The target is human adenylate kinase isoenzyme 6.

Target sequence: MLLPNILLTGTPGVGKTTLGKELASKSGLKYINVGDLAREEQLYDGYDEEYDCPILDEDRVVDELDNQMREGGVIVDYHGCDFFPERWFHIVFVLRTDTNVLYERLETRGYNEKKLTDNIQCEIFQVLYEEATASYKEEIVHQLPSNKPEELENNVDQILKWIEQWIKDHNS

Starting minibinder sequence: MSEAFKGWTEKELEALEEFLDFIEKRGPTEEWSKRLDALLKDPEGYLEYLRRFAKKYGAIDDD

Nothing here has been assayed: all structures and effects on binding are a model's predictions.

## Mutant 1: Asp63Asn

Asp63Asn leaves predicted affinity about where it was. At the end of the binder's C-terminal tail, Asp63 only grazes target Arg109, whereas the neutral Asn rests against it. Elsewhere, binder Lys11 gains a hydrogen bond to target Gln126, while binder Phe53 and Tyr57 lose contact with target Tyr51. The starting design remains the running best.

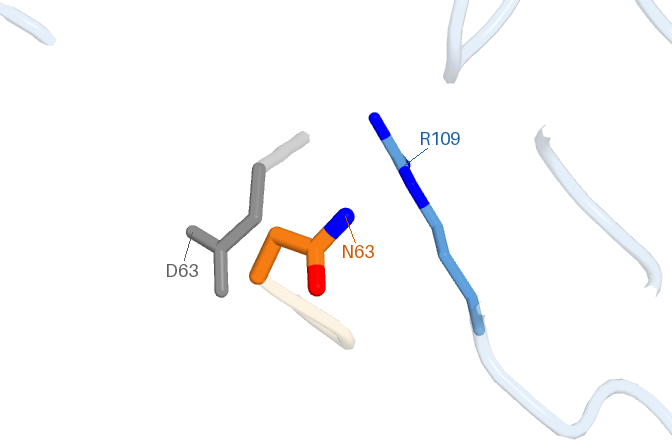
Asp63Asn beside target Arg109, with the old side chain in gray, the new one in orange and the target in blue. Each close-up shows one of several predicted models, with close polar atoms joined by dashes; the description keeps to bonds found in a majority of the models.

## Mutant 2: Phe22Arg

With Phe22Arg, the modelled interface neither improves nor deteriorates appreciably. Phe22, in the binder's first helix, lies against target Thr99, Tyr103, Ile120 and Ile124. Arg gives up this largely hydrophobic patch and hydrogen-bonds to target Asn100. That bond and others, such as a new one from binder Glu18 to target Thr99, may offset the lost packing. The swap is not kept.

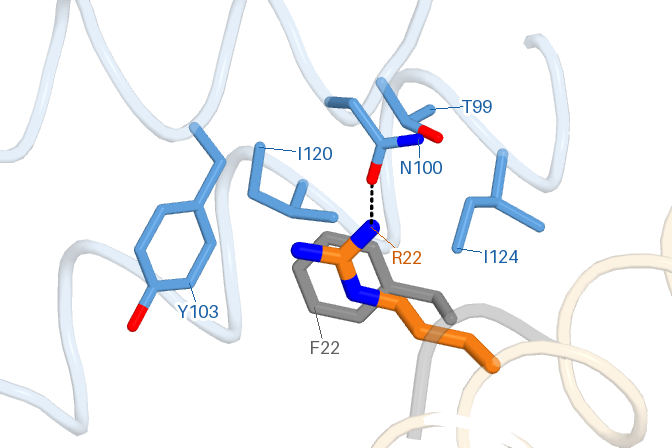
Phe22Arg with target Thr99, Asn100, Tyr103, Ile120 and Ile124.

## Mutant 3: Arg51Leu

Arg51Leu makes predicted affinity fall. In the binder's third helix, Leu keeps the contact that Arg had with target Val127 and also meets target Glu131. Trading a positive side chain for a hydrophobic one near a carboxylate may be unfavorable. The cost could also lie in the tail, where binder Asp61 loses a backbone hydrogen bond to target Tyr111 and binder Asp62 loses a salt bridge to target Lys16. Arg51 stays.

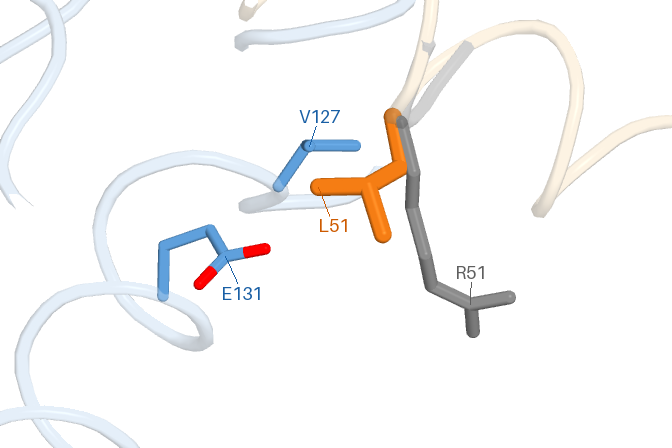
Arg51Leu with target Val127 and Glu131.

## Mutant 4: Ala15Gln + Leu16Ala + Asp63Asn

Under Ala15Gln + Leu16Ala + Asp63Asn, predicted affinity holds roughly steady. In the first helix, Gln15 still touches target Phe125 and adds a hydrogen bond to its backbone, but loses Ala's contact with target Ile124. Binder position 16 only skims Phe125 with either side chain. Asn63 hydrogen-bonds to target Gly15, Thr18 and Arg109, while binder Trp8, Phe22 and Arg35 each lose some packing. The added bonds bring no net benefit, and the mutant is set aside.

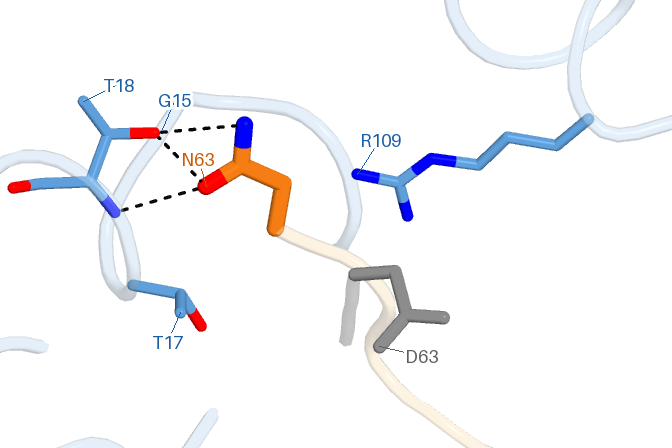
Asp63Asn with target Gly15, Thr17, Thr18 and Arg109.

## Mutant 5: Lys55Tyr + Asp61Trp + Asp63Trp

Lys55Tyr + Asp61Trp + Asp63Trp has little effect on predicted affinity. In the third helix, Tyr55 trades Lys's salt bridge to target Asp82 for packing against target Gly80, Asp82, Leu128 and Glu131, with a hydrogen bond to the last. In the tail, Trp61 lies against target Tyr111, Lys115 and Asn119, and Trp63 against target Arg39, Tyr44 and Pro54. Packing lost by binder Tyr49 and Phe53 may cancel these gains. None of the swaps is carried forward.

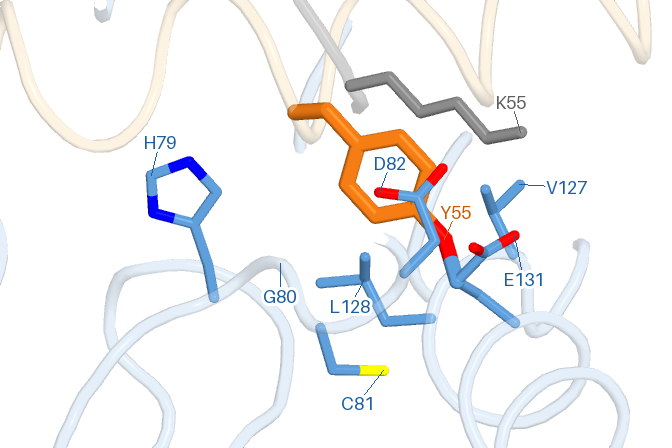
Lys55Tyr with target His79, Gly80, Cys81, Asp82, Val127, Leu128 and Glu131.

## Mutant 6: Phe53Tyr

With Phe53Tyr, the modelled interface improves slightly. Either ring at this third-helix position sits against target Tyr51, Asp118, Asn119 and Cys122, but Tyr also hydrogen-bonds to Asn119. A hydroxyl plausibly suits this partly polar site, although contacts shift elsewhere too: binder Glu18 gains a bond to target Thr99, and the tail releases target Tyr111 and Lys16. This mutant becomes the running best.

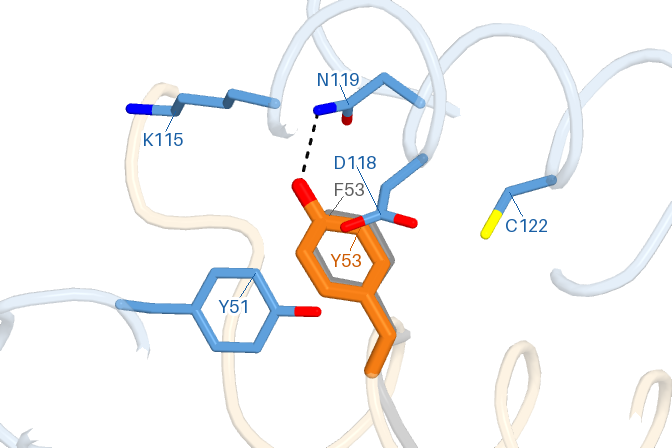
Phe53Tyr with target Tyr51, Lys115, Asp118, Asn119 and Cys122.

## Mutant 7: Phe19Asp + Tyr57Val + Asp63Tyr

When Phe19Asp + Tyr57Val + Asp63Tyr is added, the modelled interface deteriorates. Phe19, in the first helix, covers target Gln121, Ile124 and Phe125. Asp hydrogen-bonds to Gln121 but holds a charge against the two hydrophobic residues, which is probably costly. Val57 reaches target Pro12, where Tyr had no stable partner, and Tyr63 leans on target Arg109. No swap can be blamed individually, and all are dropped.

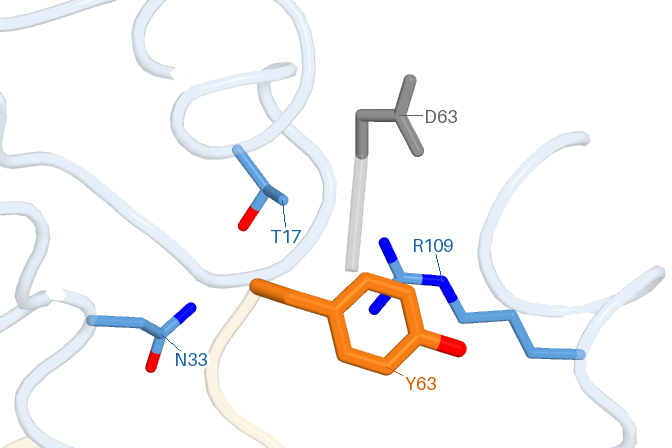
Asp63Tyr with target Thr17, Asn33 and Arg109, the old binder superposed on the new pose.

## Mutant 8: Asp62Ser

Asp62Ser makes no clear difference to predicted affinity. In the tail, Asp only brushes target Arg109, and Ser is just as loosely placed near target Asn33, Asp36, Arg39 and Arg109. There seems to be little here to gain or lose, and the running best keeps Asp62.

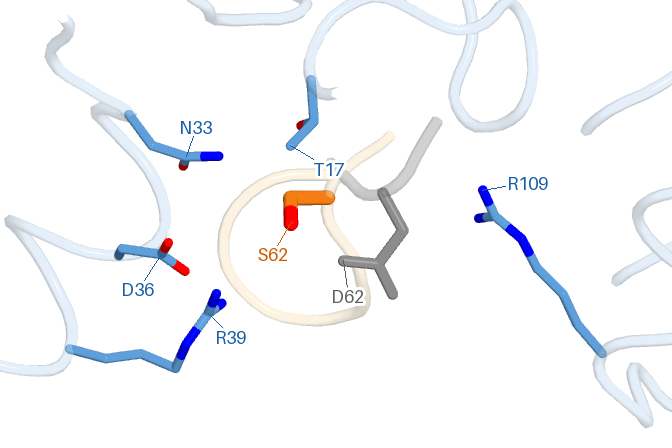
Asp62Ser with target Thr17, Asn33, Asp36, Arg39 and Arg109.

## Mutant 9: Lys11Glu + Ala59Leu + Asp63Asn

Lys11Glu + Ala59Leu + Asp63Asn brings a slight rise in predicted affinity. Binder positions 11 and 59, in the first and third helices, have no persistent target contact before or after. Position 63 loses its backbone hydrogen bond to target Arg109, and binder Leu39 leaves target Phe125. The contacts do not explain the gain. All three swaps join Tyr53 in the running best.

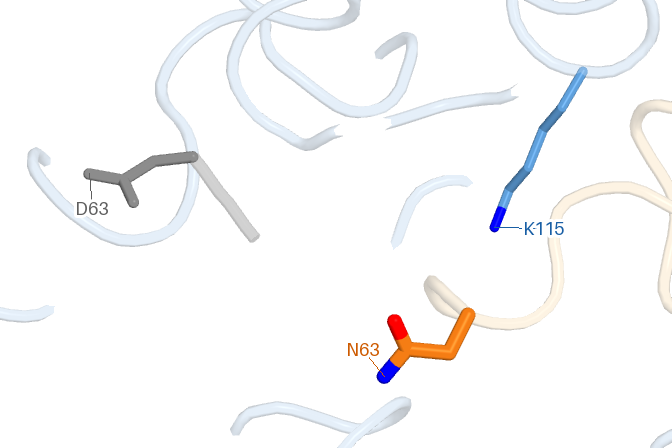
Asp63Asn with target Lys115, the old binder superposed on the new pose.

## Mutant 10: Arg26His + Gly58Arg + Asp62Ser

With Arg26His + Gly58Arg + Asp62Ser, predicted affinity falls. In the first helix, His26 keeps the hydrogen bond to target Asn100 but lacks the longer Arg's packing against target Tyr103. Arg58, in the third helix, gains contacts with target Tyr78, His79 and Gly80 and a salt bridge to target Glu131, while Ser62 hydrogen-bonds to target Arg39. The loss at Tyr103 may contribute, but the swaps cannot be separated here. The running best is unchanged.

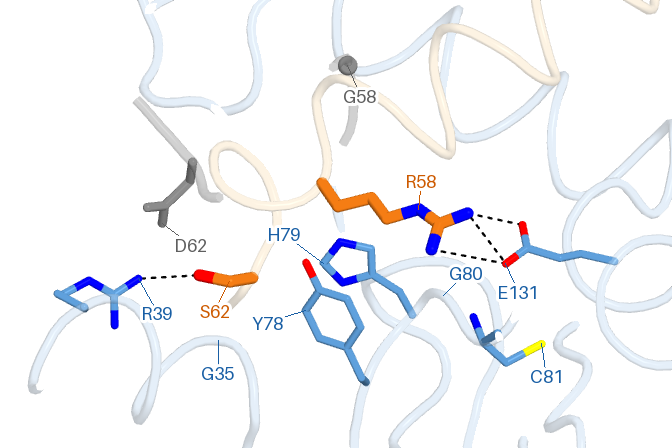
Gly58Arg and Asp62Ser with target Gly35, Arg39, Tyr78, His79, Gly80, Cys81 and Glu131, the old binder superposed on the new pose.

## Mutant 11: Lys56Arg

After Lys56Arg, the modelled interface is about as good as before. Lys56, in the third helix, has no stable partner in the running best, whereas Arg forms a salt bridge to target Asp48 and touches target Tyr51 and Ile55. Binder Arg26 also gains salt bridges to target Glu104 and Glu107. Such charge pairs may only just repay the cost of shedding water. The swap is not retained.

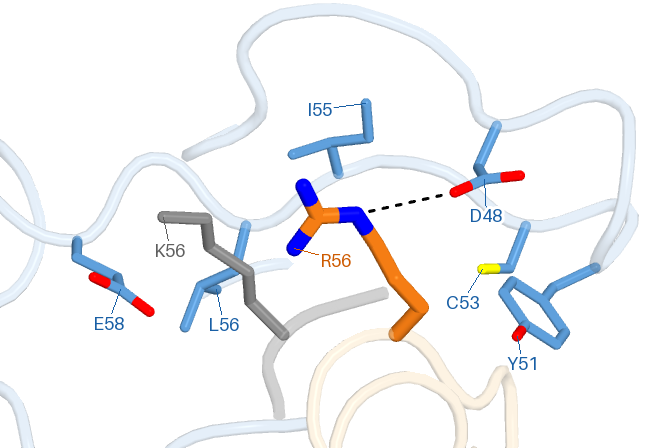
Lys56Arg with target Asp48, Tyr51, Cys53, Ile55, Leu56 and Glu58.

## Mutant 12: Gly58Arg

Gly58Arg on its own leaves predicted affinity essentially level. Where Gly made no lasting contact, Arg reaches target Pro12, His79, Asn119, Cys122 and Leu128, hydrogen-bonding to Asn119 and, through its backbone, to His79. The position appears to tolerate a long side chain without profiting from it, so this swap alone is unlikely to explain the fall in mutant 10. Gly58 stays.

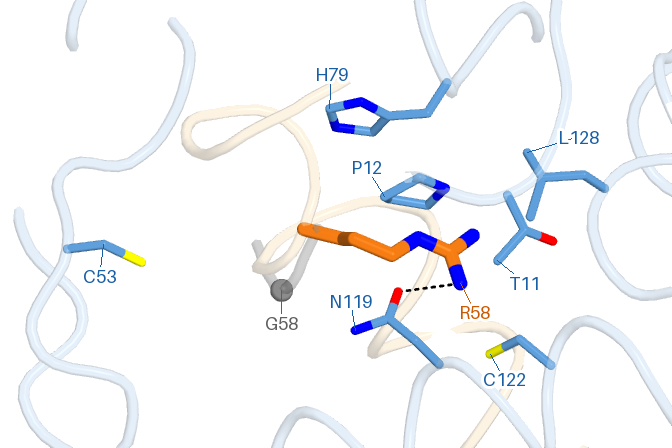
Gly58Arg with target Thr11, Pro12, Cys53, His79, Asn119, Cys122 and Leu128.

## Mutant 13: Phe22Trp

With Phe22Trp, predicted affinity rises. In the running best, Phe22 touches target Thr99, Tyr103 and Ile120. The larger indole keeps Tyr103 and Ile120, extends to target Ile124 and hydrogen-bonds to Thr99. In the second helix, binder Trp32 also gains packing against Ile124 and a bond to target Thr117. At position 22, Phe offers packing and Arg a hydrogen bond, with similar results, so Trp may succeed by supplying both. This mutant becomes the running best.

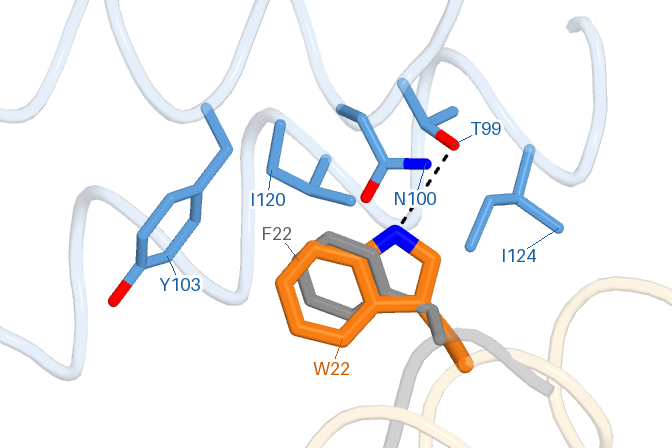
Phe22Trp with target Thr99, Asn100, Tyr103, Ile120 and Ile124.

## Mutant 14: Gly58Arg

Gly58Arg, now in the Trp22 background, scarcely moves predicted affinity. Gly hardly reaches target His79, whereas Arg makes backbone hydrogen bonds to target Tyr78 and His79 and salt bridges to target Asp82 and Glu131. Losses elsewhere may balance these, as binder Arg26 leaves target Tyr103 and binder Tyr49 loses its bond to target Lys114. The swap is again left out.

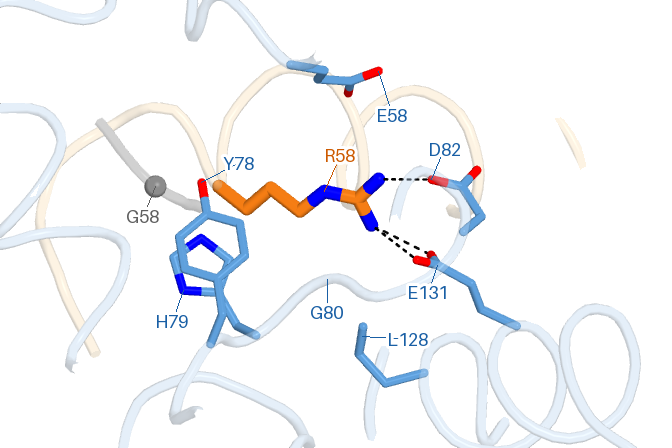
Gly58Arg with target Glu58, Tyr78, His79, Gly80, Asp82, Leu128 and Glu131.

## Mutant 15: Tyr53Phe

The reversion Tyr53Phe gives a modelled interface of much the same quality. Phe loses the hydrogen bond to target Asn119 but preserves the ring's contacts with target Tyr51, Asp118, Asn119 and Cys122. Together with the slight gain in mutant 6, this suggests that the hydroxyl adds little and that its value depends on the background. The running best keeps Tyr53.

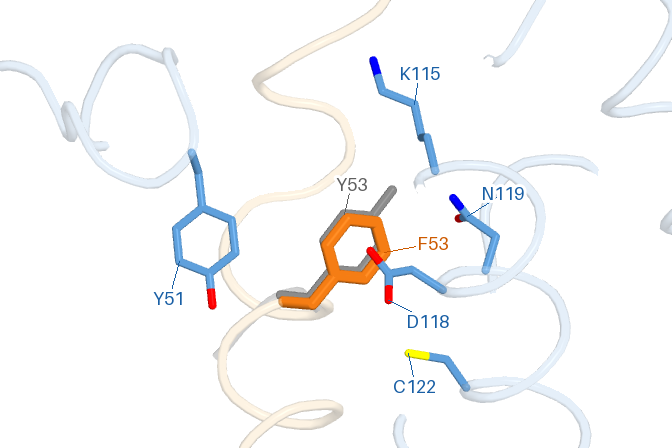
Tyr53Phe with target Tyr51, Lys115, Asp118, Asn119 and Cys122.

## Final design

The best design overall is mutant 13, carrying Lys11Glu + Phe22Trp + Phe53Tyr + Ala59Leu + Asp63Asn. Its interface is confidently modelled, and its predicted affinity is far above that of the starting design.

Final sequence: MSEAFKGWTEEELEALEEFLDWIEKRGPTEEWSKRLDALLKDPEGYLEYLRRYAKKYGLIDDN

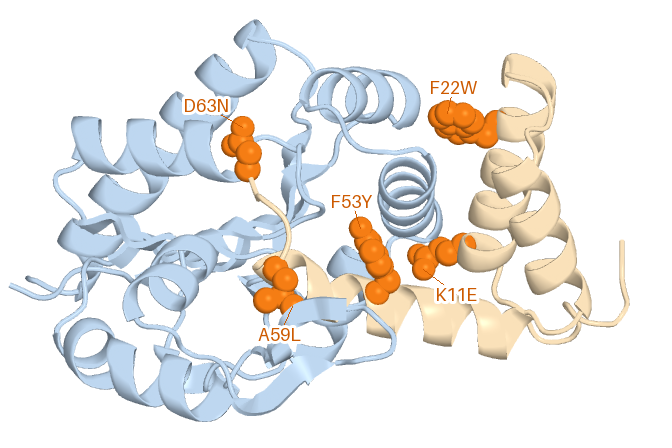
The final complex, with the target in pale blue, the binder in pale orange and the side chains that differ from the start as orange spheres.

The predictions favor a binder that covers the target's stretch from Thr117 to Phe125 with aromatic and aliphatic side chains. Binder Trp8, Ala15, Phe19, Leu39, Leu47 and Leu50 surround target Phe125, while Trp22 and Trp32 cover target Ile120 and Ile124. Polar groups complete the site, with binder Tyr46 bonding to target Gln121, and Arg35 and Tyr49 to target Asp118. Most of these positions are never varied, so their roles rest on the modelled structure.

The clearest preference is at binder position 22, for a large ring that can also hydrogen-bond. Position 53 suits an aromatic ring, with at most a slight edge for Tyr. In the final model, the third helix's basic residues meet target acids: Arg52 pairs with Glu50, Lys55 with Glu58 and Asp82, and Lys56 with Asp48. Binder Tyr57 and Leu59 add packing around target Pro12 and Tyr44, respectively.

The predictions disfavor Leu in place of binder Arg51 and, less certainly because they appear only in combinations, Asp at 19 and His at 26. Extra contacts from Arg at 56 or 58, or from bulky aromatics in the tail, bring no evident gain in predicted affinity.